# An antibody Fv against a LysR family transcriptional regulator

Target, a LysR family regulator from Pseudomonadota (possibly a single domain): MENDPRLSLRLHFDSLTFGRGKADLLQAIAEEGSISAAGRRLGMSYRRAWALVEEMNRHFRAPLVESARGGAGGGGAGLTDLGRAVLGEYRALESLVRGAPQLAALRDMLARK

Starting Fv: VH: EVQLQESGPSLVKPSQTLSLTCSVTGDSVTSNPWSWIRKFPGNKLEYMGYIFYNGRTYYHPSLKSRISITRDTSKNQYYLQLNSVTTEDTATYYCARYDGAYWGQGTSVTVSS VL: DIVLTQSPATLSVTPGDSVSLSCRASQSVDAYLHWYQQKSHESPRLLIKYSFIRVSGIPSRFSGSGSGTDFTLSINSVETEDFGMYFCQQTDGTLQTFGGGTKLEIK

Structure prediction before any mutation:
Amino acid sequence: MENDPRLSLRLHFDSLTFGRGKADLLQAIAEEGSISAAGRRLGMSYRRAWALVEEMNRHFRAPLVESARGGAGGGGAGLTDLGRAVLGEYRALESLVRGAPQLAALRDMLARK
Amino acid sequence: EVQLQESGPSLVKPSQTLSLTCSVTGDSVTSNPWSWIRKFPGNKLEYMGYIFYNGRTYYHPSLKSRISITRDTSKNQYYLQLNSVTTEDTATYYCARYDGAYWGQGTSVTVSS
Amino acid sequence: DIVLTQSPATLSVTPGDSVSLSCRASQSVDAYLHWYQQKSHESPRLLIKYSFIRVSGIPSRFSGSGSGTDFTLSINSVETEDFGMYFCQQTDGTLQTFGGGTKLEIK
Repeated sequence: MENDPRLSLRLHFDSLTFGRGKADLLQAIAEEGSISAAGRRLGMSYRRAWALVEEMNRHFRAPLVESARGGAGGGGAGLTDLGRAVLGEYRALESLVRGAPQLAALRDMLARK
Repeated sequence: EVQLQESGPSLVKPSQTLSLTCSVTGDSVTSNPWSWIRKFPGNKLEYMGYIFYNGRTYYHPSLKSRISITRDTSKNQYYLQLNSVTTEDTATYYCARYDGAYWGQGTSVTVSS
Repeated sequence: DIVLTQSPATLSVTPGDSVSLSCRASQSVDAYLHWYQQKSHESPRLLIKYSFIRVSGIPSRFSGSGSGTDFTLSINSVETEDFGMYFCQQTDGTLQTFGGGTKLEIK
């Protein structure tokens, strides 16, 4: 079954780039309950997943991801209220684009067999 | 505070045109996409279509030949016109902001001879 | 069309019970799945957007989960004001659809 095109929306805020990769990581953390499990689900290394979390936590006015663990490695993790808000606003932007009639028009202009 | 209010007839005869108005306060009809949704007897919801903030529209394919959604920016209103109604169009009609966050109270429309 | 199948159709519970409502999509809708509550003679009220994000003002006893095709709305310790209809909605693309609803009623 054919779906709307895969959307990759990337926002540049001075020193922060926020796009689908970071949004998907936030969502996976919320669903999996750990950074390490979220990384595995998305096919990224634990080190990469942690780096993205640290980047986000540093660049927003408060952390987006919080941990309940007291040790190193992948323990419990979840989104803060700000993390859920950031993800929600990003998904809302995606939704506006995905609902735009212009996307259906572009799909109809593609060469397809 | 964003508020939506539907208005229009509660009874329409078969083959006539159903015309409804949504009055928006606390937001602009040009700042967001705006939707019409209806609920049939038996609690089935149908997404009818929407008007995008640039004025372009999308309509449910089953309604495409008979539906029109328009707006009047000077009155901050948008409209539903459904032509050639039958008893199967009997429903409660809602206007709503595209993101689903704000809905009107609904207006019950009966199509009957 | 993307068909959303909600189960069970009716759920009879006593206040204080915890419940889970299911919504299954006929194809992946990624995370673009939302939950609404509709009480008798009221308009729908958005509870959860994008699978799990609670709308401001919605009590924490409501939570959502899932992605792709299988989604769940959970209500921890049902309160008397929670009885009514619950609908899921998908917004993956221009053709948006609703599920058939689950009625939450007092036992």

The site is mostly helical and centres on the target stretch from Arg91 to Gln102. The heavy chain covers Leu96 and Gly99 through Gln102. The light chain meets Arg91, Glu94, Ser95 and Arg98, along with nearby Arg20 and a patch formed by Gln27, Ala30, Leu79 and Leu87. Numbering is sequential along each chain and follows no antibody scheme.

All structures and effects here come from comparing computed models of the complex, and none is measured. Each round modifies the parent sequence, meaning the best design up to that point, and is judged against it.

## CDR-H2 and the light-chain loops around Arg98

Round 1 makes heavy-chain F52Y and T57S, and predicted affinity decreases. In the parent, Phe52 lies against target Ala100 and Pro101, while Thr57 only grazes Pro101. The variant has no reliable pose. An added hydroxyl may suit this nonpolar surface poorly, but the two substitutions cannot be separated, and both are dropped.

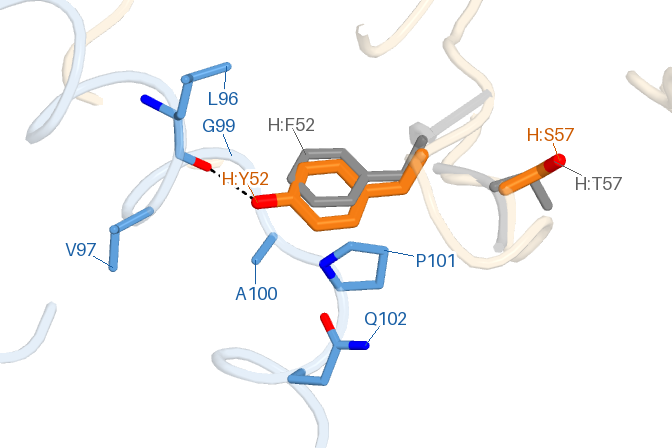
Heavy-chain F52Y and T57S near target Ala100 and Pro101, with old side chains gray, new ones orange and target residues blue. Throughout, dashed lines are the polar contacts of just the one model drawn; some don't hold up in repeat predictions, and the text doesn't count them.

In round 2, light-chain Y32F, D92Y, G93T and T94S are predicted to improve binding greatly. Phe32 gives up the tyrosine's hydrogen bond to target Glu94, but still packs on Glu94 and Arg98 and adds Ser95. Tyr92 replaces a salt bridge to Arg98 with packing and a backbone hydrogen bond. Thr93 and Ser94 make only glancing contacts. Covering the long target side chains with rings may be worth more than the polar pairings lost. All four enter the parent sequence.

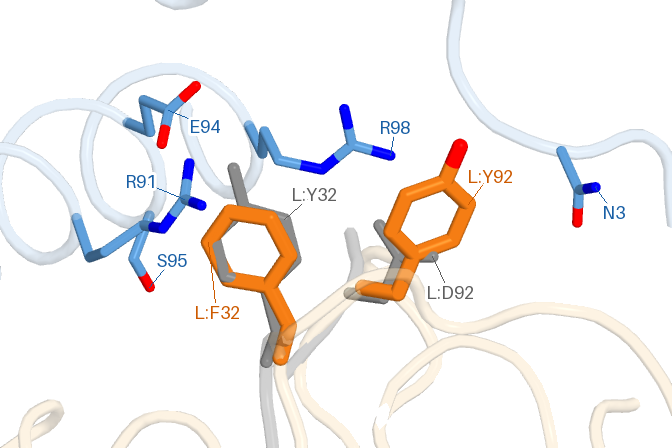
Light-chain Y32F and D92Y beside target Glu94, Ser95 and Arg98.

Light-chain D30S, Y50F and Y92T, in round 3, are predicted to impair binding. Ser30 loses the salt bridge to target Arg20, and Thr92 hardly reaches Arg98. Phe50 keeps Arg91 and Ala92 but loses Ser95, as does the unchanged Phe32. Any of these losses could contribute, and the parent stands.

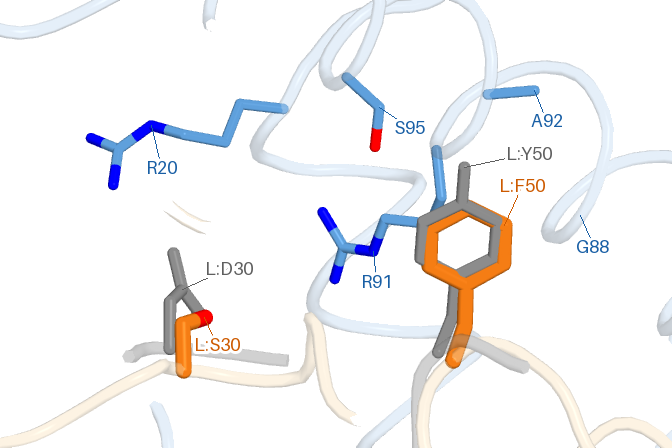
Light-chain Y50F and D30S with target Arg20, Arg91, Ala92 and Ser95.

Round 4 pairs heavy-chain Y58V with light-chain L95R, and predicted affinity increases. Heavy-chain Tyr58 has no steady contact, whereas the compact valine packs on target Pro101. Light-chain position 95 stays out of steady contact either way, so the valine offers the more visible explanation. Light-chain Asp30 also comes close to the like-charged target Asp24. Both substitutions are carried forward.

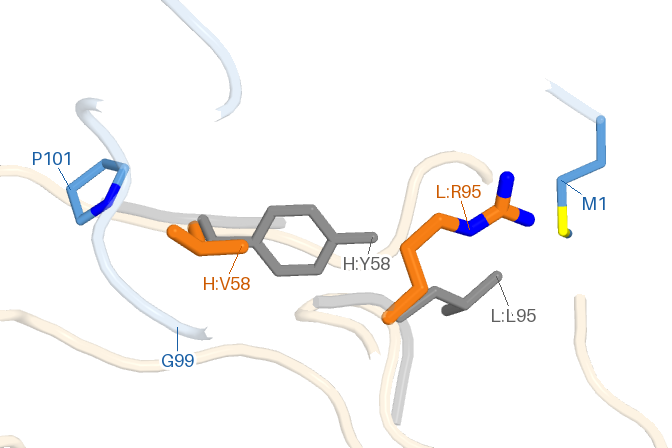
Heavy-chain Y58V and light-chain L95R with target Met1, Gly99 and Pro101.

## The aromatic residues of both chains

With heavy-chain Y50V and F52L in round 5, the Fv is much less likely to bind, by the model, and cannot be placed with confidence. In the parent, Tyr50 packs on target Gly99 and hydrogen-bonds to its backbone, next to Phe52 on Ala100 and Pro101. Smaller aliphatic side chains probably cover this loop poorly, and valine cannot supply the bond.

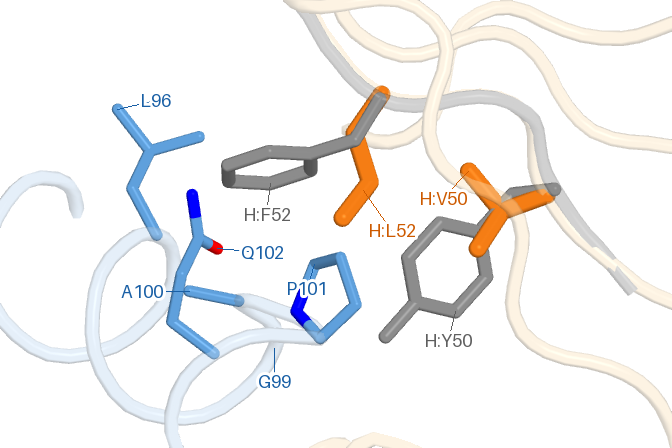
Heavy-chain F52L and Y50V near target Gly99, Ala100 and Pro101, with the variant laid onto the parent's pose.

Round 6 combines heavy-chain Y53W and Y98Q with light-chain Y50I and F52L, a set predicted to be severely damaging. Both heavy-chain tyrosines pack on target Leu96 in the parent, and Tyr98 also bonds to the Ser95 backbone. Light-chain Tyr50 covers Arg91, Ala92 and Ser95, while Phe52 covers Gln27, Ala30, Leu79 and Leu87. With four rings altered and no dependable pose, the cause cannot be narrowed down.

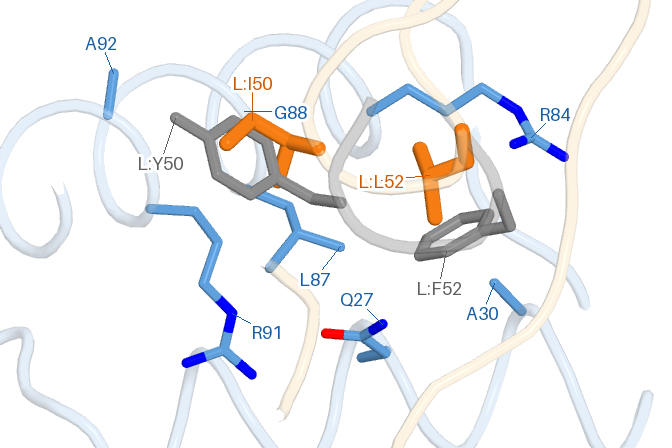
Light-chain F52L and Y50I near target Gln27, Ala30, Leu87, Arg91 and Ala92.

Predicted affinity decreases in round 7, with light-chain F52L and Y92E. Leu52 retains target Gln27 and Ala30 and picks up Glu31, but loses the hydrophobic Leu79 and Leu87. Glu92 trades packing on Arg98 for a salt bridge. Neither that bridge nor new backbone hydrogen bonds from light-chain Tyr50 to Gln27 and Gly66 to Glu31 appear to repay the lost aromatic packing.

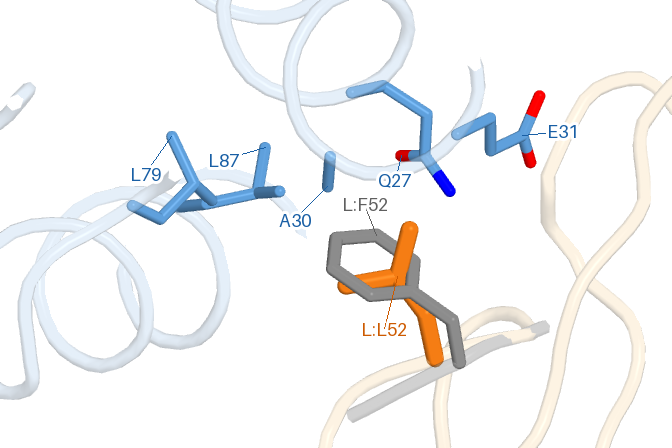
Light-chain F52L with target Gln27, Ala30, Glu31, Leu79 and Leu87.

Round 8 tries heavy-chain Y53E and light-chain Y92G, which are predicted to be harmful. Glu53 loses the contact with target Leu96, and Gly92 has no side chain to lay against Arg98. Light-chain Phe32 slips off Ser95, although light-chain Tyr50 gains a hydrogen bond there. The result again suggests that Arg98 is better covered by a ring, though Glu53 may share the cost.

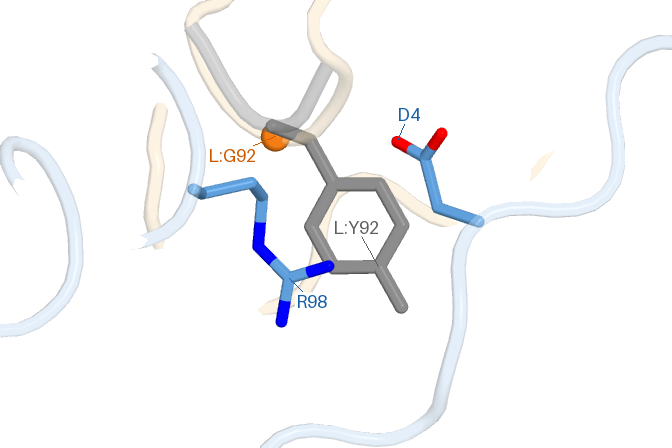
Light-chain Y92G near target Asp4 and Arg98.

In round 9, heavy-chain F52H with light-chain D30G, F32Y and R95P sharply decreases predicted affinity. His52 keeps target Ala100 and Pro101, and light-chain position 95 still makes no steady contact. Gly30 loses the Arg20 salt bridge, along with the unfavorable approach to Asp24. Tyr32 regains its Glu94 hydrogen bond but sheds the packing on Arg91 and Ser95 that Phe32 has in this parent. The lost bridge and packing are plausible causes.

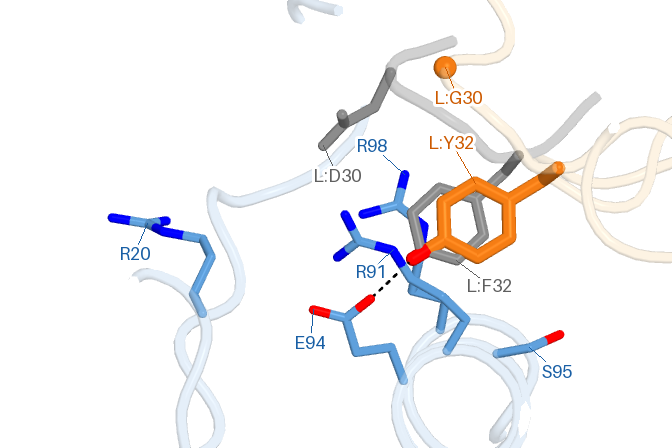
Light-chain F32Y and D30G with target Arg20, Arg91, Glu94, Ser95 and Arg98.

## Along the helix from Arg91 to Gly99

Heavy-chain F52L and Y98I plus light-chain Y50F, in round 10, are predicted to impair binding severely. No trustworthy pose emerges. The set removes the rings that meet target Pro101 and Leu96, the heavy-chain bond to the Ser95 backbone, and a light-chain hydroxyl near Ser95, so the damage may be spread along the site.

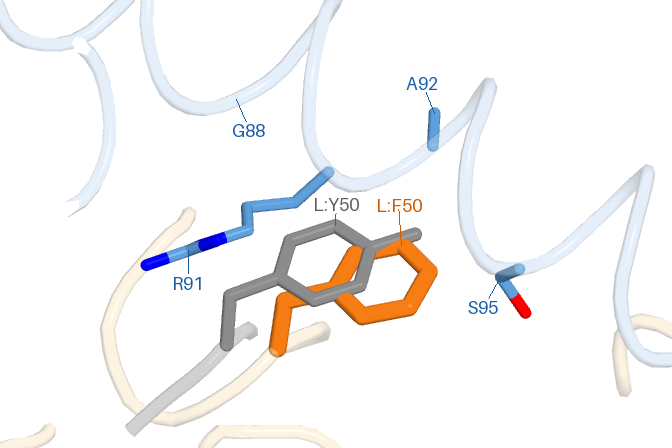
Light-chain Y50F beside target Arg91, Ala92 and Ser95.

Round 11 introduces heavy-chain F52V and Y53T with light-chain Y50K, and the model makes binding far less likely, again without a settled pose. Valine and threonine are much smaller than the rings lying on target Pro101 and Leu96. The lysine also brings a positive charge toward Arg91, which could repel it.

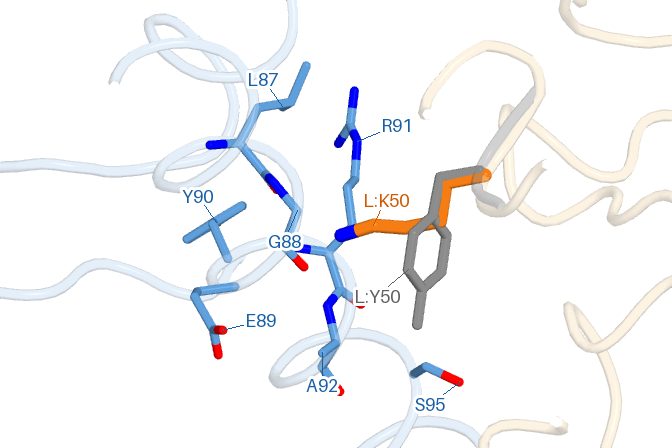
Light-chain Y50K near target Arg91, Ala92 and Ser95, with the variant overlaid on the parent's pose.

Round 12 restores two starting residues through heavy-chain V58Y and light-chain F32Y, and predicted affinity decreases steeply. Tyr58 loses target Pro101, while Tyr32 once more exchanges packing on Arg91 and Ser95 for the Glu94 hydrogen bond. This supports the value of Val58 and Phe32 as a pair, without showing which matters more.

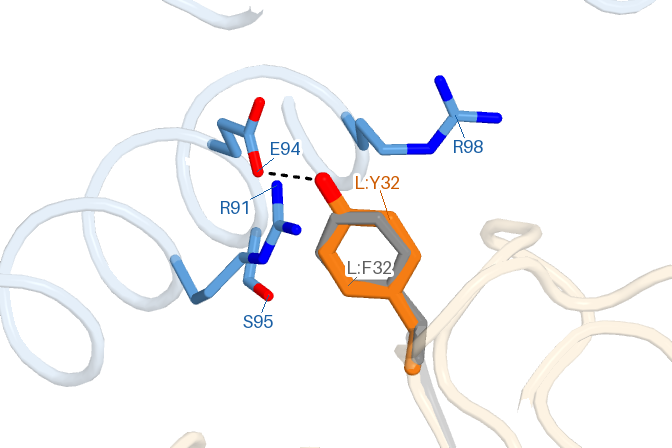
Light-chain F32Y with target Arg91, Glu94, Ser95 and Arg98.

Light-chain Y50G and T93Q are predicted to be very harmful in round 13, and the pose becomes uncertain. Thr93 only brushes target Asp4 in the parent, whereas Tyr50 spans Arg91, Ala92 and Ser95. Removing that whole ring is the likelier cause.

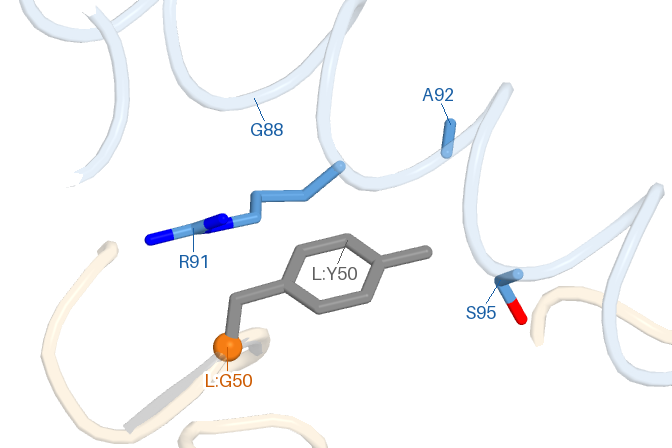
Light-chain Y50G near target Arg91, Ala92 and Ser95, with the variant placed on the parent's pose.

In round 14, heavy-chain Y53T and Y98F are predicted to be advantageous. Thr53 leaves target Leu96, and Phe98 loses the bond to the Ser95 backbone, touching Ser95, Leu96 and Gly99 only lightly. Light-chain Tyr50 gains a hydrogen bond to Ser95, while light-chain Phe32 stops packing there. These contacts do not readily explain the gain. Both substitutions join the parent sequence, so a ring at heavy-chain position 53 appears dispensable.

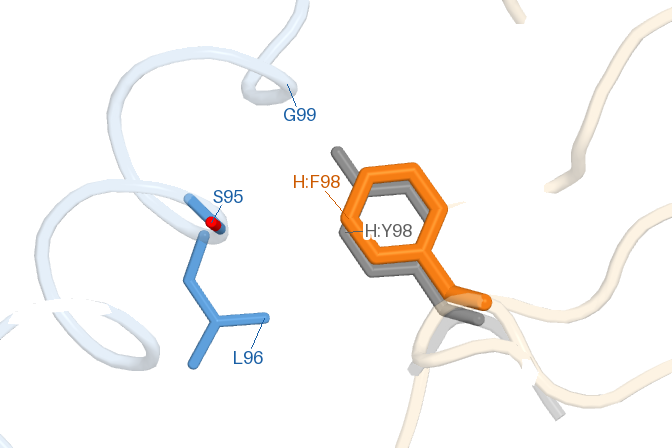
Heavy-chain Y98F beside target Ser95, Leu96 and Gly99.

## The two sides of the site, at Gly99 and Arg20

Round 15 applies heavy-chain P33G and F52M with light-chain F32Y and T93I, which are predicted to be highly damaging. In the parent, Pro33 packs on target Leu96, Phe52 on Gly99 through Pro101, Phe32 on Arg91, Glu94 and Arg98, and Thr93 on Asp4. The variant has no reliable pose to inspect. Glycine and methionine may be too flexible to replace the rigid heavy-chain rings, and tyrosine at light-chain position 32 again accompanies a loss.

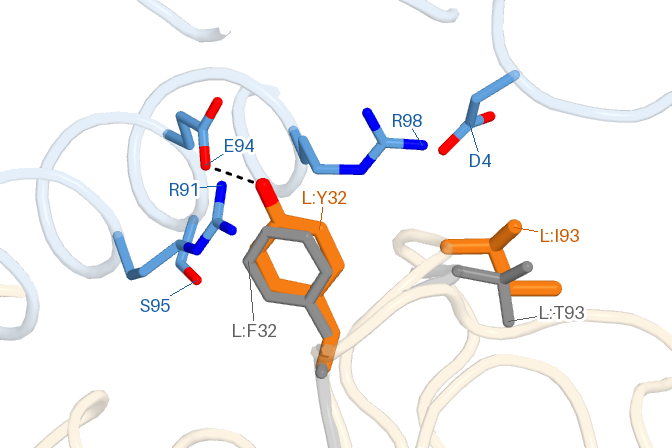
Light-chain F32Y and T93I with target Asp4, Arg91, Glu94 and Arg98.

Heavy-chain Y50F and N54M, in round 16, cause a large decrease in predicted affinity. Phe50 still packs on target Gly99 but cannot hydrogen-bond to its backbone. Met54 loses only a faint contact with Gln102, and heavy-chain Phe98 gains packing on Leu96. The missing hydroxyl is the leading suspect, although it is not tested alone.

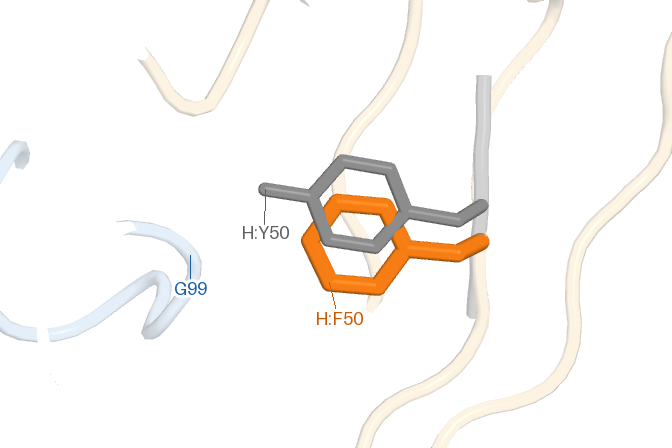
Heavy-chain Y50F next to target Gly99.

Round 17 makes light-chain D30E, T91D and Q96H, and they are predicted to improve binding. Asp30 only grazes target Arg20 in this parent, while the longer glutamate forms salt bridges with both Arg20 and Arg98. Asp91 turns a slight contact with Ser95 into a hydrogen bond, and His96, like the glutamine, has no steady contact. Light-chain Tyr50 adds a bond to the Arg91 backbone, and heavy-chain Phe98 packs on Leu96. The new polar contacts plausibly help because they come with the rings still in place. All three are kept.

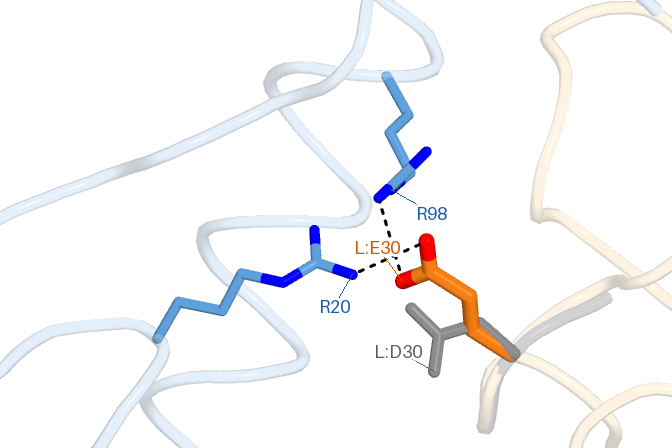
Light-chain D30E with target Arg20 and Arg98.

## The assembled interface

The round 17 design is the best overall, with a confidently modelled interface and predicted binding far better than at the start. It carries heavy-chain Y53T, Y58V and Y98F, and light-chain D30E, Y32F, T91D, D92Y, G93T, T94S, L95R and Q96H.

Final Fv: VH: EVQLQESGPSLVKPSQTLSLTCSVTGDSVTSNPWSWIRKFPGNKLEYMGYIFTNGRTVYHPSLKSRISITRDTSKNQYYLQLNSVTTEDTATYYCARFDGAYWGQGTSVTVSS VL: DIVLTQSPATLSVTPGDSVSLSCRASQSVEAFLHWYQQKSHESPRLLIKYSFIRVSGIPSRFSGSGSGTDFTLSINSVETEDFGMYFCQQDYTSRHTFGGGTKLEIK

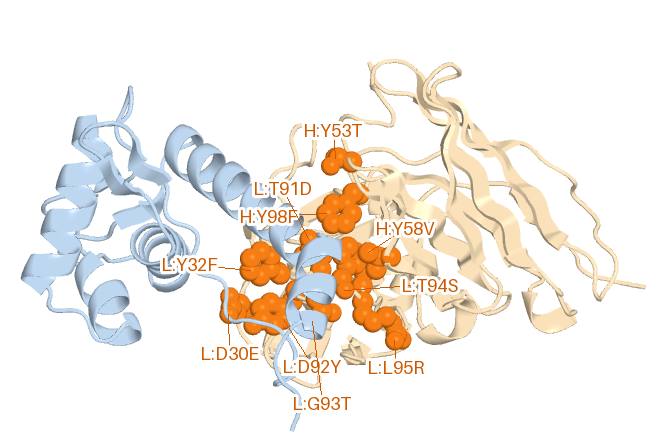
The whole final complex, with the target pale blue, the binder pale orange and side chains that differ from the start as orange spheres.

The predictions favor aromatic coverage of this target, supported by a few well-placed polar bonds. On the heavy chain, that means Tyr50 with its hydroxyl bonded to the target Gly99 backbone, Phe52 over Gly99 to Pro101, a compact Val58 against Pro101, and Pro33 and Phe98 on Leu96. Position 53 can be small.

On the light chain, they favor Tyr50 along target Arg91, Ala92 and Ser95, Phe52 reaching Leu79 and Leu87, Phe32 across Arg91, Glu94 and Arg98, and Tyr92 on Arg98. An acid long enough to reach both arginines suits position 30, and a hydrogen-bond partner for Ser95 suits position 91.

Because substitutions always come in groups, these single-position preferences are inferences. The predictions argue against replacing the ring at position 50 or 52 of either chain, removing the acid at light-chain 30, or giving up packing at light-chain 32 and 92 for a hydrogen bond to Glu94 or a salt bridge to Arg98.